User: I'm studying a 75-residue minibinder design aimed at bacterial pyridoxamine 5'-phosphate oxidase, the enzyme that makes the active form of vitamin B6. Here are the two chains.
Target: MKTLVKTLTKSSVDKNPIKQFAKWYKEILQSGIKEPTAMTLATASKEGVPSVRTVLLKGYDENGFLFFTNYESRKGKELTENPVAELLFYWMDLQRQVRISGKVEKISKLESENYFKTRPLESKIGAWASKQSEVIPDREYLEKQFSEYEKKFKDNVPLPSNWGGFRLIPERFEFWQGRESRLHDRICYLKKNNVWEIVRLAP
Starting binder: MLTVDEFARRVARLFGLSPERERSLAAFIRRYLAEFDLDPTAPGALSFAARQYLFKQGLDDDDDLYLEKMSRVFE

Here is the predicted structure of the unmutated complex.
């Protein structure tokens, strides 16, 4: 079945950018993309030095976009000292991109504990055995740490103090729809006084 | 292209699921995709539904490890 290219206009989009995101997300779930939760997370040090990496969207609602990480990783440190970020979804199959910018906050320790305990045993042990972005001697060191924590905790692995969730609270959405003529549709939502203003941007 | 049953079998193998959980996963995928009107032949729909099941059952993984396993489902 052939996918029709839909025009993206100020009048055709949902007034609520979360609902507009959900509409596009449903369409990408029916495409050939194999990992639709994958997104690029951009962070920066307080000096403005940027970094990016792929993370997985864990959930979203009217309060924001949720992801989990090691707080002592580069992205964790950067978000702690400079709590702003941007998410990028690149959906080549539909010639679409979504950019979401905003402030970031740590979720409560209770929320982080609740999520952590739902995770597989291997993942929980891995969170203890490895400090993401740390220099280690070799893979054998990592495997040894894993084995040691596996023996220590067995089935009851507590939340490490340096692991938890962040929530990005959106202040800007940009929906980008590619078209053959280079006249791409770019619809942007800007949060002003707790109301979303919708504008069209030049391609 | 994978059927729901083939997909569930591969996920079960890669995540170490019992035959009972494999069947439960397949059933969940069918219900979830039907409920939300998602195409059961689309890899993204299958992956998304499986993630919901794994998350609800406490069986999902760390981002990097999950990505590694799920990338091998479609090989």
How does this design sit on the target?

Advisor: The prediction can't place it with confidence, so no contact can be read for it yet. The sequence shows a small helical protein with a run of acidic residues, D60 to D64, between helix 3 and helix 4. Nobody has made or tested any binder discussed here; poses and binding effects alike are computed. Each candidate is compared with the parent, meaning the best design so far.

User: Start with helix 3. Is R51Y likely to make the binder stickier toward the target?

Advisor: Yes, likely stickier, so this candidate becomes the parent. R51 has no reliable placement to compare with, but Y51 lies against the target's T37 and L56 and hydrogen-bonds to its K58. A plausible reason is that tyrosine brings an aromatic ring and removes a positive charge from the neighborhood of a lysine.

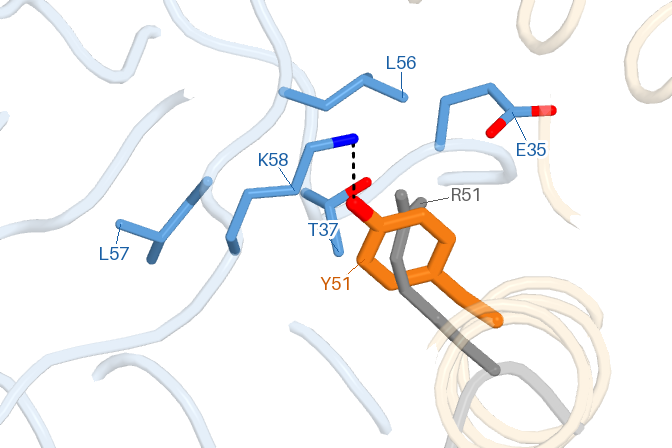
R51Y in close-up, with the old side chain in gray, the new one in orange and target residues including T37, L56 and K58 in blue. The close-ups each come from a single predicted structure, whose polar contacts are dashed; some don't hold up in repeat predictions, and the text doesn't count them.

User: Next, a double mutation: D37T in a loop and M70K in helix 4. True or false: the pair makes a weaker binder of the target.

Advisor: True, it is predicted to become much weaker, and the parent stays. In the parent, D37's backbone hydrogen-bonds to the target's Q30, while M70 rests against the target's E35. The candidate has no confident pose, so both contacts go. Lysine's charge is opposite to E35's, so charge at that spot doesn't explain the loss. The two mutations aren't separated, and neither can be blamed alone.

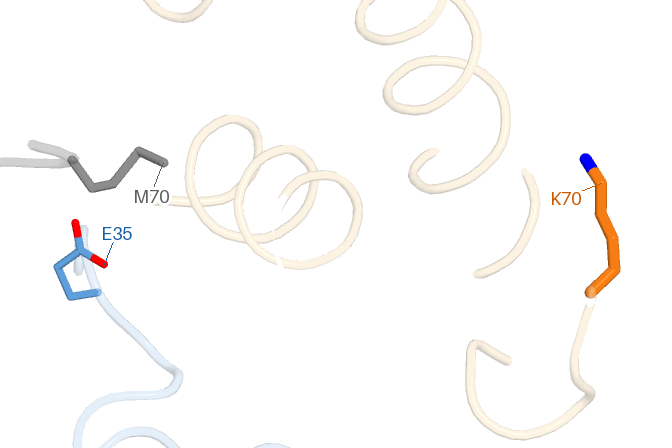
M70K near the target's E35, with the variant laid onto the earlier design's pose.

User: Can you tell me whether F48D, in helix 3, is better, worse or the same as the parent for binding the target?

Advisor: About the same, by prediction, so F48 stays. F48 packs against the target's Y25, L29 and T37. D48 gives up T37 but keeps touching Y25 and L29, and it adds a hydrogen bond to Y25. That polar contact may roughly pay for the lost aromatic surface.

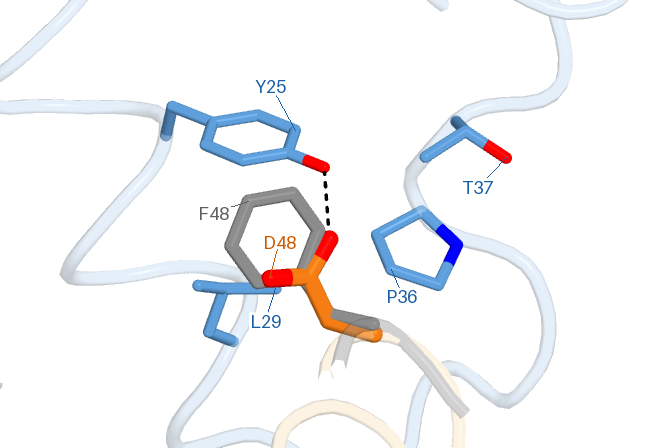
F48D beside the target's Y25, L29, P36 and T37.

User: How would binding shift if the parent took on D63P, near the start of helix 4?

Advisor: It would likely weaken, and D63 is kept. D63 is busy in the parent: it touches the target's V55 and L56, its side chain hydrogen-bonds to the backbone of L56, and it forms a salt bridge with K58. With P63 the pose is no longer confident. Proline's side chain has no charge or polar group to replace those links, which probably contributes.

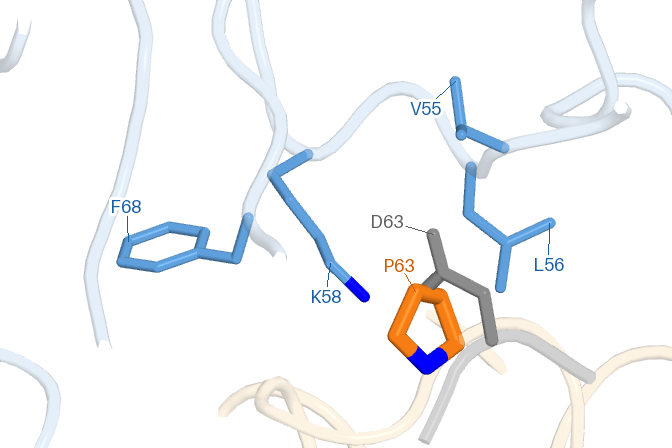
D63P near the target's V55, L56, K58 and F68, with the variant laid onto the earlier design's pose.

User: Assuming the F55R variant were built, would it beat the parent at binding the target?

Advisor: Probably not; they'd be about even, and F55 stays. F55, in helix 3, packs on the target's K58 and Y115. R55 loses Y115 but still lies along K58, and its side chain hydrogen-bonds to K58's backbone. Elsewhere, the backbone of the binder's S71 gains a hydrogen bond to the target's E35. Arginine's length and polarity may let it offset the missing ring.

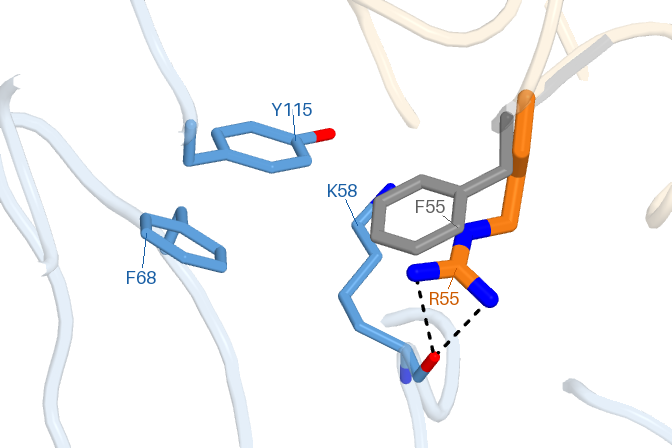
F55R beside the target's K58, F68 and Y115.

User: Which direction does binding move with Y66L, in helix 4?

Advisor: Nowhere, as far as the prediction shows; it stays roughly flat, and the parent is unchanged. Both Y66 and L66 pack on the target's L56, a greasy residue that either side chain can plausibly cover. The binder's Y51 also shifts, trading its contacts with the target's T37 and K58 for packing and a hydrogen bond at E35.

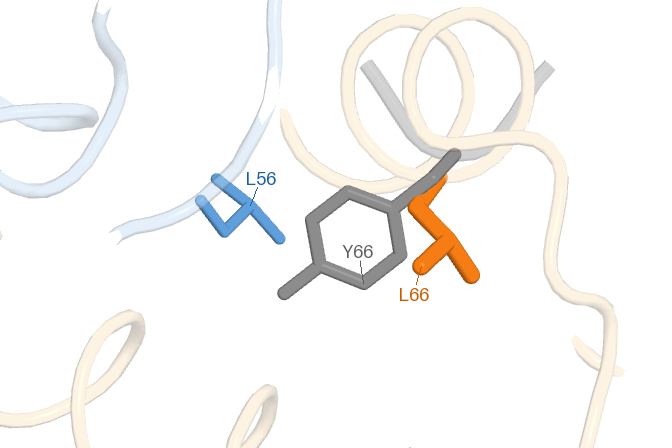
Y66L against the target's L56, with the old binder laid onto the new pose.

User: Is L38K, in the loop before helix 3, likely to make the binder stickier?

Advisor: No, likely far less sticky, so L38 remains. L38 nestles against the target's K26, L29 and Q30. K38 leaves no confident pose. The likely trouble is charge: lysine replaces a greasy side chain and puts a second positive group near K26.

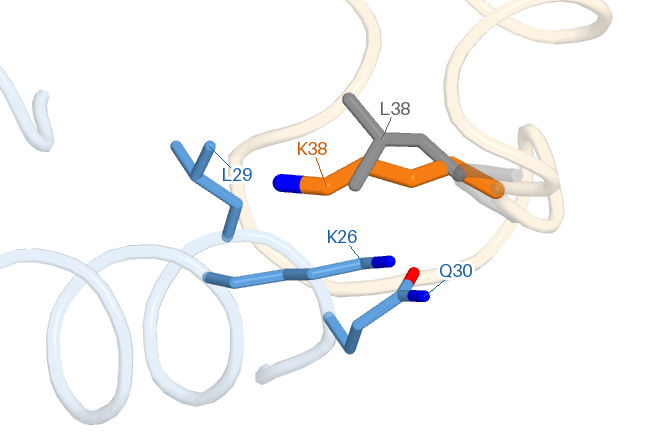
L38K near the target's K26, L29 and Q30, with the variant laid onto the earlier design's pose.

User: True or false: D64E, in helix 4, makes a weaker binder of the target.

Advisor: False; predicted binding barely shifts, and D64 is kept. D64 only grazes the target's T54. E64 is longer and grazes R53 as well, but neither touch is substantial. The charge is the same and the position sits at the edge of the contact, which fits the small effect.

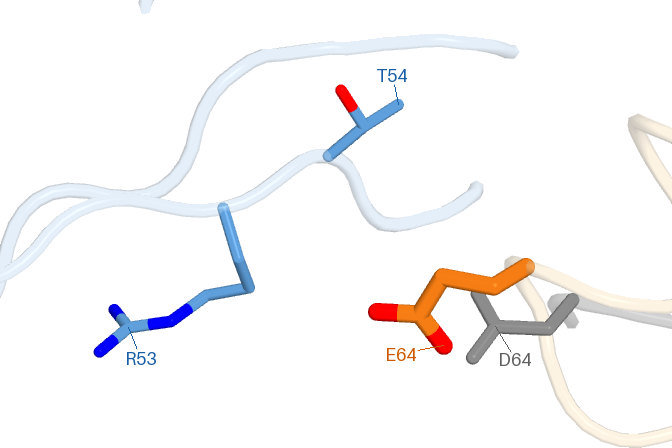
D64E beside the target's R53 and T54.

User: What about G44Q, at the start of helix 3? Is it better, worse or the same as the parent?

Advisor: Much worse, by prediction, and G44 stays. Here the binder's backbone hydrogen-bonds directly to the backbone of the target's I33. With Q44 the confident pose disappears. Glycine has no side chain, so glutamine probably adds bulk where the two chains need to come close.

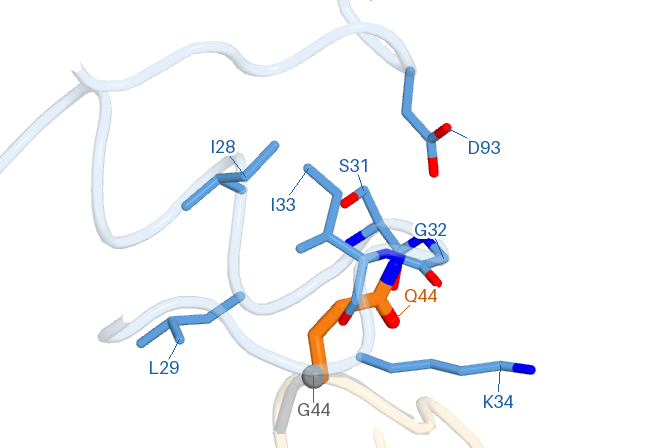
G44Q near target residues including L29, G32, I33 and K34, with the variant laid onto the earlier design's pose.

User: Back to position 51. How would binding shift with Y51F?

Advisor: It would probably not shift, so Y51 stays in the parent. F51 can't make the hydrogen bond to the target's K58, yet it still packs on T37 and L56, and now on K58 too. Nearby, S71's backbone gains a hydrogen bond to the target's E35 while M70 loses its contact there. The ring's packing seems to matter more than the hydroxyl.

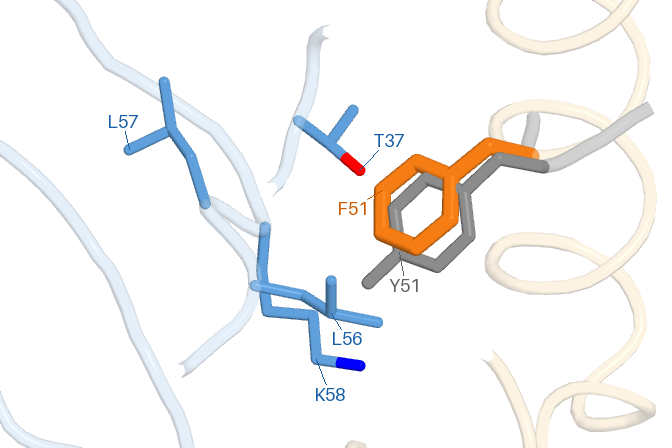
Y51F against the target's T37, L56, L57 and K58.

User: Now Q57E in helix 3 together with D60I in the following loop. Assuming that variant were built, would it beat the parent?

Advisor: Probably not; they'd be about even, and neither mutation is carried forward. Q57 barely meets the target's P120, whereas E57 packs on it and its backbone hydrogen-bonds to S123. D60 gives up a salt bridge with K58, and I60 only brushes L56. M70 also loses its contact with the target's E35. The gain at 57 may balance the lost charge pair at 60, but the pair isn't split to check.

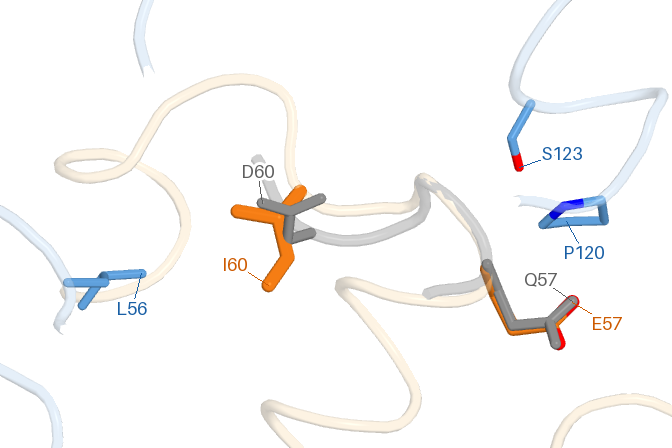
Q57E and D60I near the target's L56, P120 and S123, with the old binder laid onto the new pose.

User: Which direction does binding move with Y51L?

Advisor: Upward, and by a large margin in the prediction, so L51 enters the parent. L51 loses the hydrogen bond to the target's K58 but packs on T37, L56 and K58. F51 touches those same three residues without any gain, so the local contacts don't explain the jump. A new salt bridge between the binder's D37 and the target's K26 may contribute.

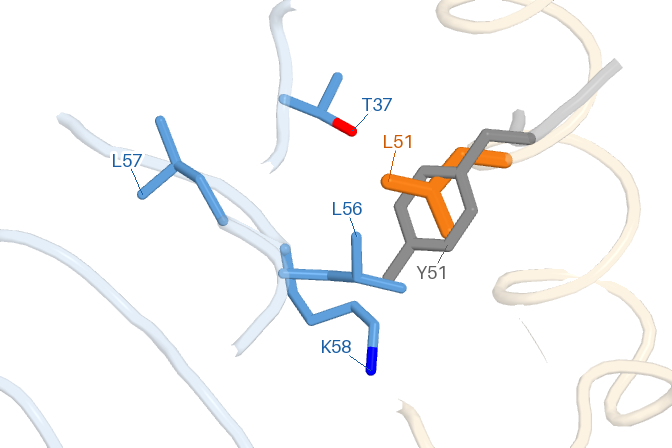
Y51L against the target's T37, L56, L57 and K58.

User: With L51 in place, is the combination F55R and K56A, both in helix 3, likely to make the binder stickier?

Advisor: No, likely far less sticky, and the parent keeps F55 and K56. F55 now packs on the target's K58, F68 and Y115, while K56 only skims T118. The candidate has no confident pose. F55R alone came out even when residue 51 was tyrosine, so the drop could come from K56A, the new background or the combination. The contacts can't say which.

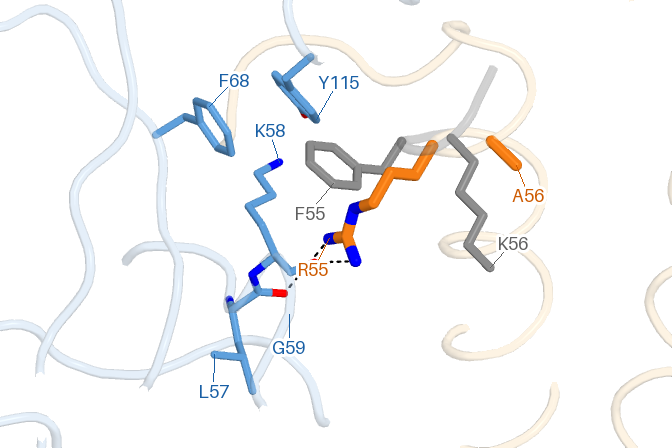
F55R and K56A near target residues including K58, F68 and Y115.

User: True or false: F74I, near the end of helix 4, makes a weaker binder of the target.

Advisor: True, it is predicted to become weaker, so F74 stays. Both side chains pack on the target's K34, so the list of contacts doesn't separate them. Isoleucine is smaller and lacks the aromatic ring, and may simply cover that lysine less well.

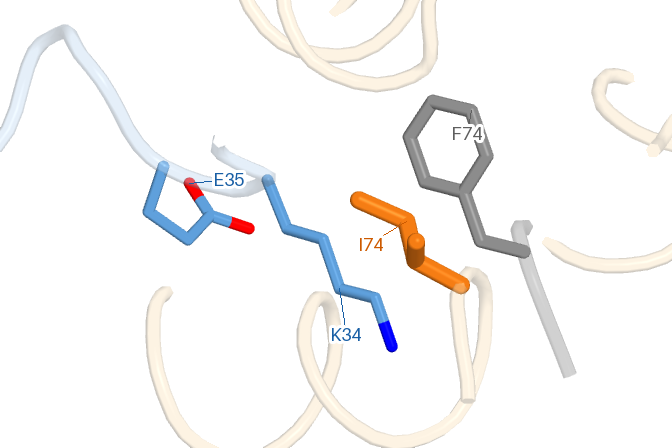
F74I beside the target's K34 and E35.

User: Next, L2M in the N-terminal loop with D63P. Better, worse or the same as the parent?

Advisor: Better, by prediction, and both mutations join the parent. Neither L2 nor M2 holds a steady contact with the target. P63 keeps packing on V55 and L56 but loses D63's links to L56's backbone and to K58. Elsewhere, the binder's R21 pairs with the target's E122, D61 pairs with R119, and L67 reaches A38. Those new charge pairs may outweigh the lost one. D63P alone looked worse with Y51, so context matters, and L2M's share is unknown.

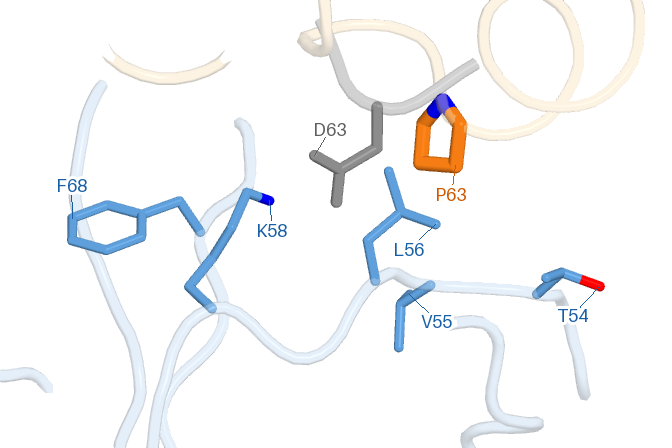
D63P near the target's T54, V55, L56, K58 and F68.

User: How would binding shift if the parent took on F48D and L51Y together?

Advisor: It would probably strengthen, so D48 and Y51 both enter the parent. D48 trades contact with the target's T37 for a hydrogen bond to Y25, still touching Y25 and L29. Y51 packs on T37, L56 and K58, just as L51 does. The binder's Q52 gains a hydrogen bond to K58, while D60's salt bridge with K58 and M70's contact with E35 are lost. The extra polar contacts may help, but neither mutation can claim the gain: F48D alone was even earlier, and tyrosine at 51 had trailed leucine.

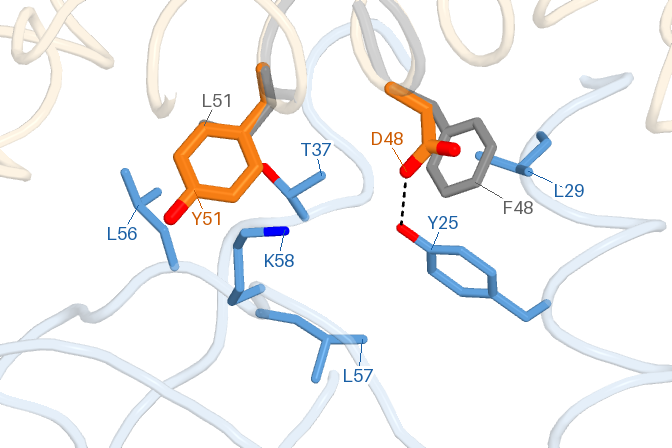
F48D and L51Y near target residues including Y25, L29, T37, L56 and K58.

User: Assuming the P63L variant were built, would it beat the parent?

Advisor: Probably not; it would fall far short, and P63 stays. P63 packs on the target's V55 and L56, but L63 leaves no confident pose. Leucine is greasy too, so loss of nonpolar character doesn't explain the result, and the contacts offer no clear reason.

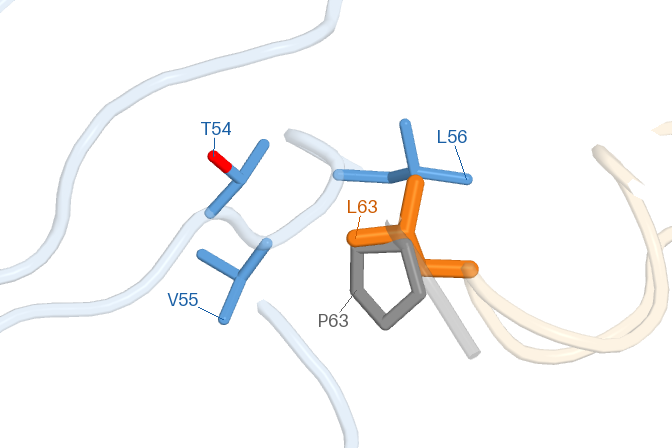
P63L near the target's T54, V55 and L56.

User: So which design stands best overall?

Advisor: The parent carrying L2M, F48D, R51Y and D63P relative to the start. It is predicted to bind far better than the starting design, and its modelled pose is confident.
Best design: MMTVDEFARRVARLFGLSPERERSLAAFIRRYLAEFDLDPTAPGALSDAAYQYLFKQGLDDDPDLYLEKMSRVFE

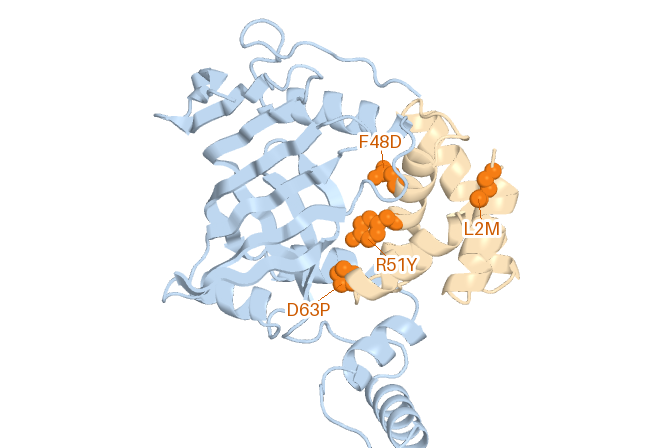
The whole complex, with the target in pale blue, the binder in pale orange and the side chains that differ from the start as orange spheres.

User: What does this target want from a binder?

Advisor: The predictions favor a mostly nonpolar contact surface centered on helix 3, with polar links around it. At 51, they favor a side chain that packs on the target's T37, L56 and K58; tyrosine, phenylalanine and leucine all do, and the ranking of tyrosine and leucine seems to depend on the rest of the design. At 55, phenylalanine is the safer choice, reaching K58, F68, Y115 and W163, though arginine alone came out even once. At 48, aspartate can serve as well as phenylalanine by bonding to Y25.

Around that core, the predictions favor a greasy residue at 38, glycine at 44 and an aromatic one at 74 over K34. Position 66 accepts tyrosine or leucine against L56. Position 63 depends on context: proline suits the final design, but did poorly alone in an earlier one. Charge pairs also appear at the rim, with R21 facing E122 and D60 and D61 facing R119, though their individual value is untested.

What to avoid, on these predictions, is a positive charge at 38 beside K26, a bulky side chain at 44, and leucine at 63 in the final design. D37T with M70K, and F55R with K56A, are also best avoided as pairs, since which member does the harm remains unresolved.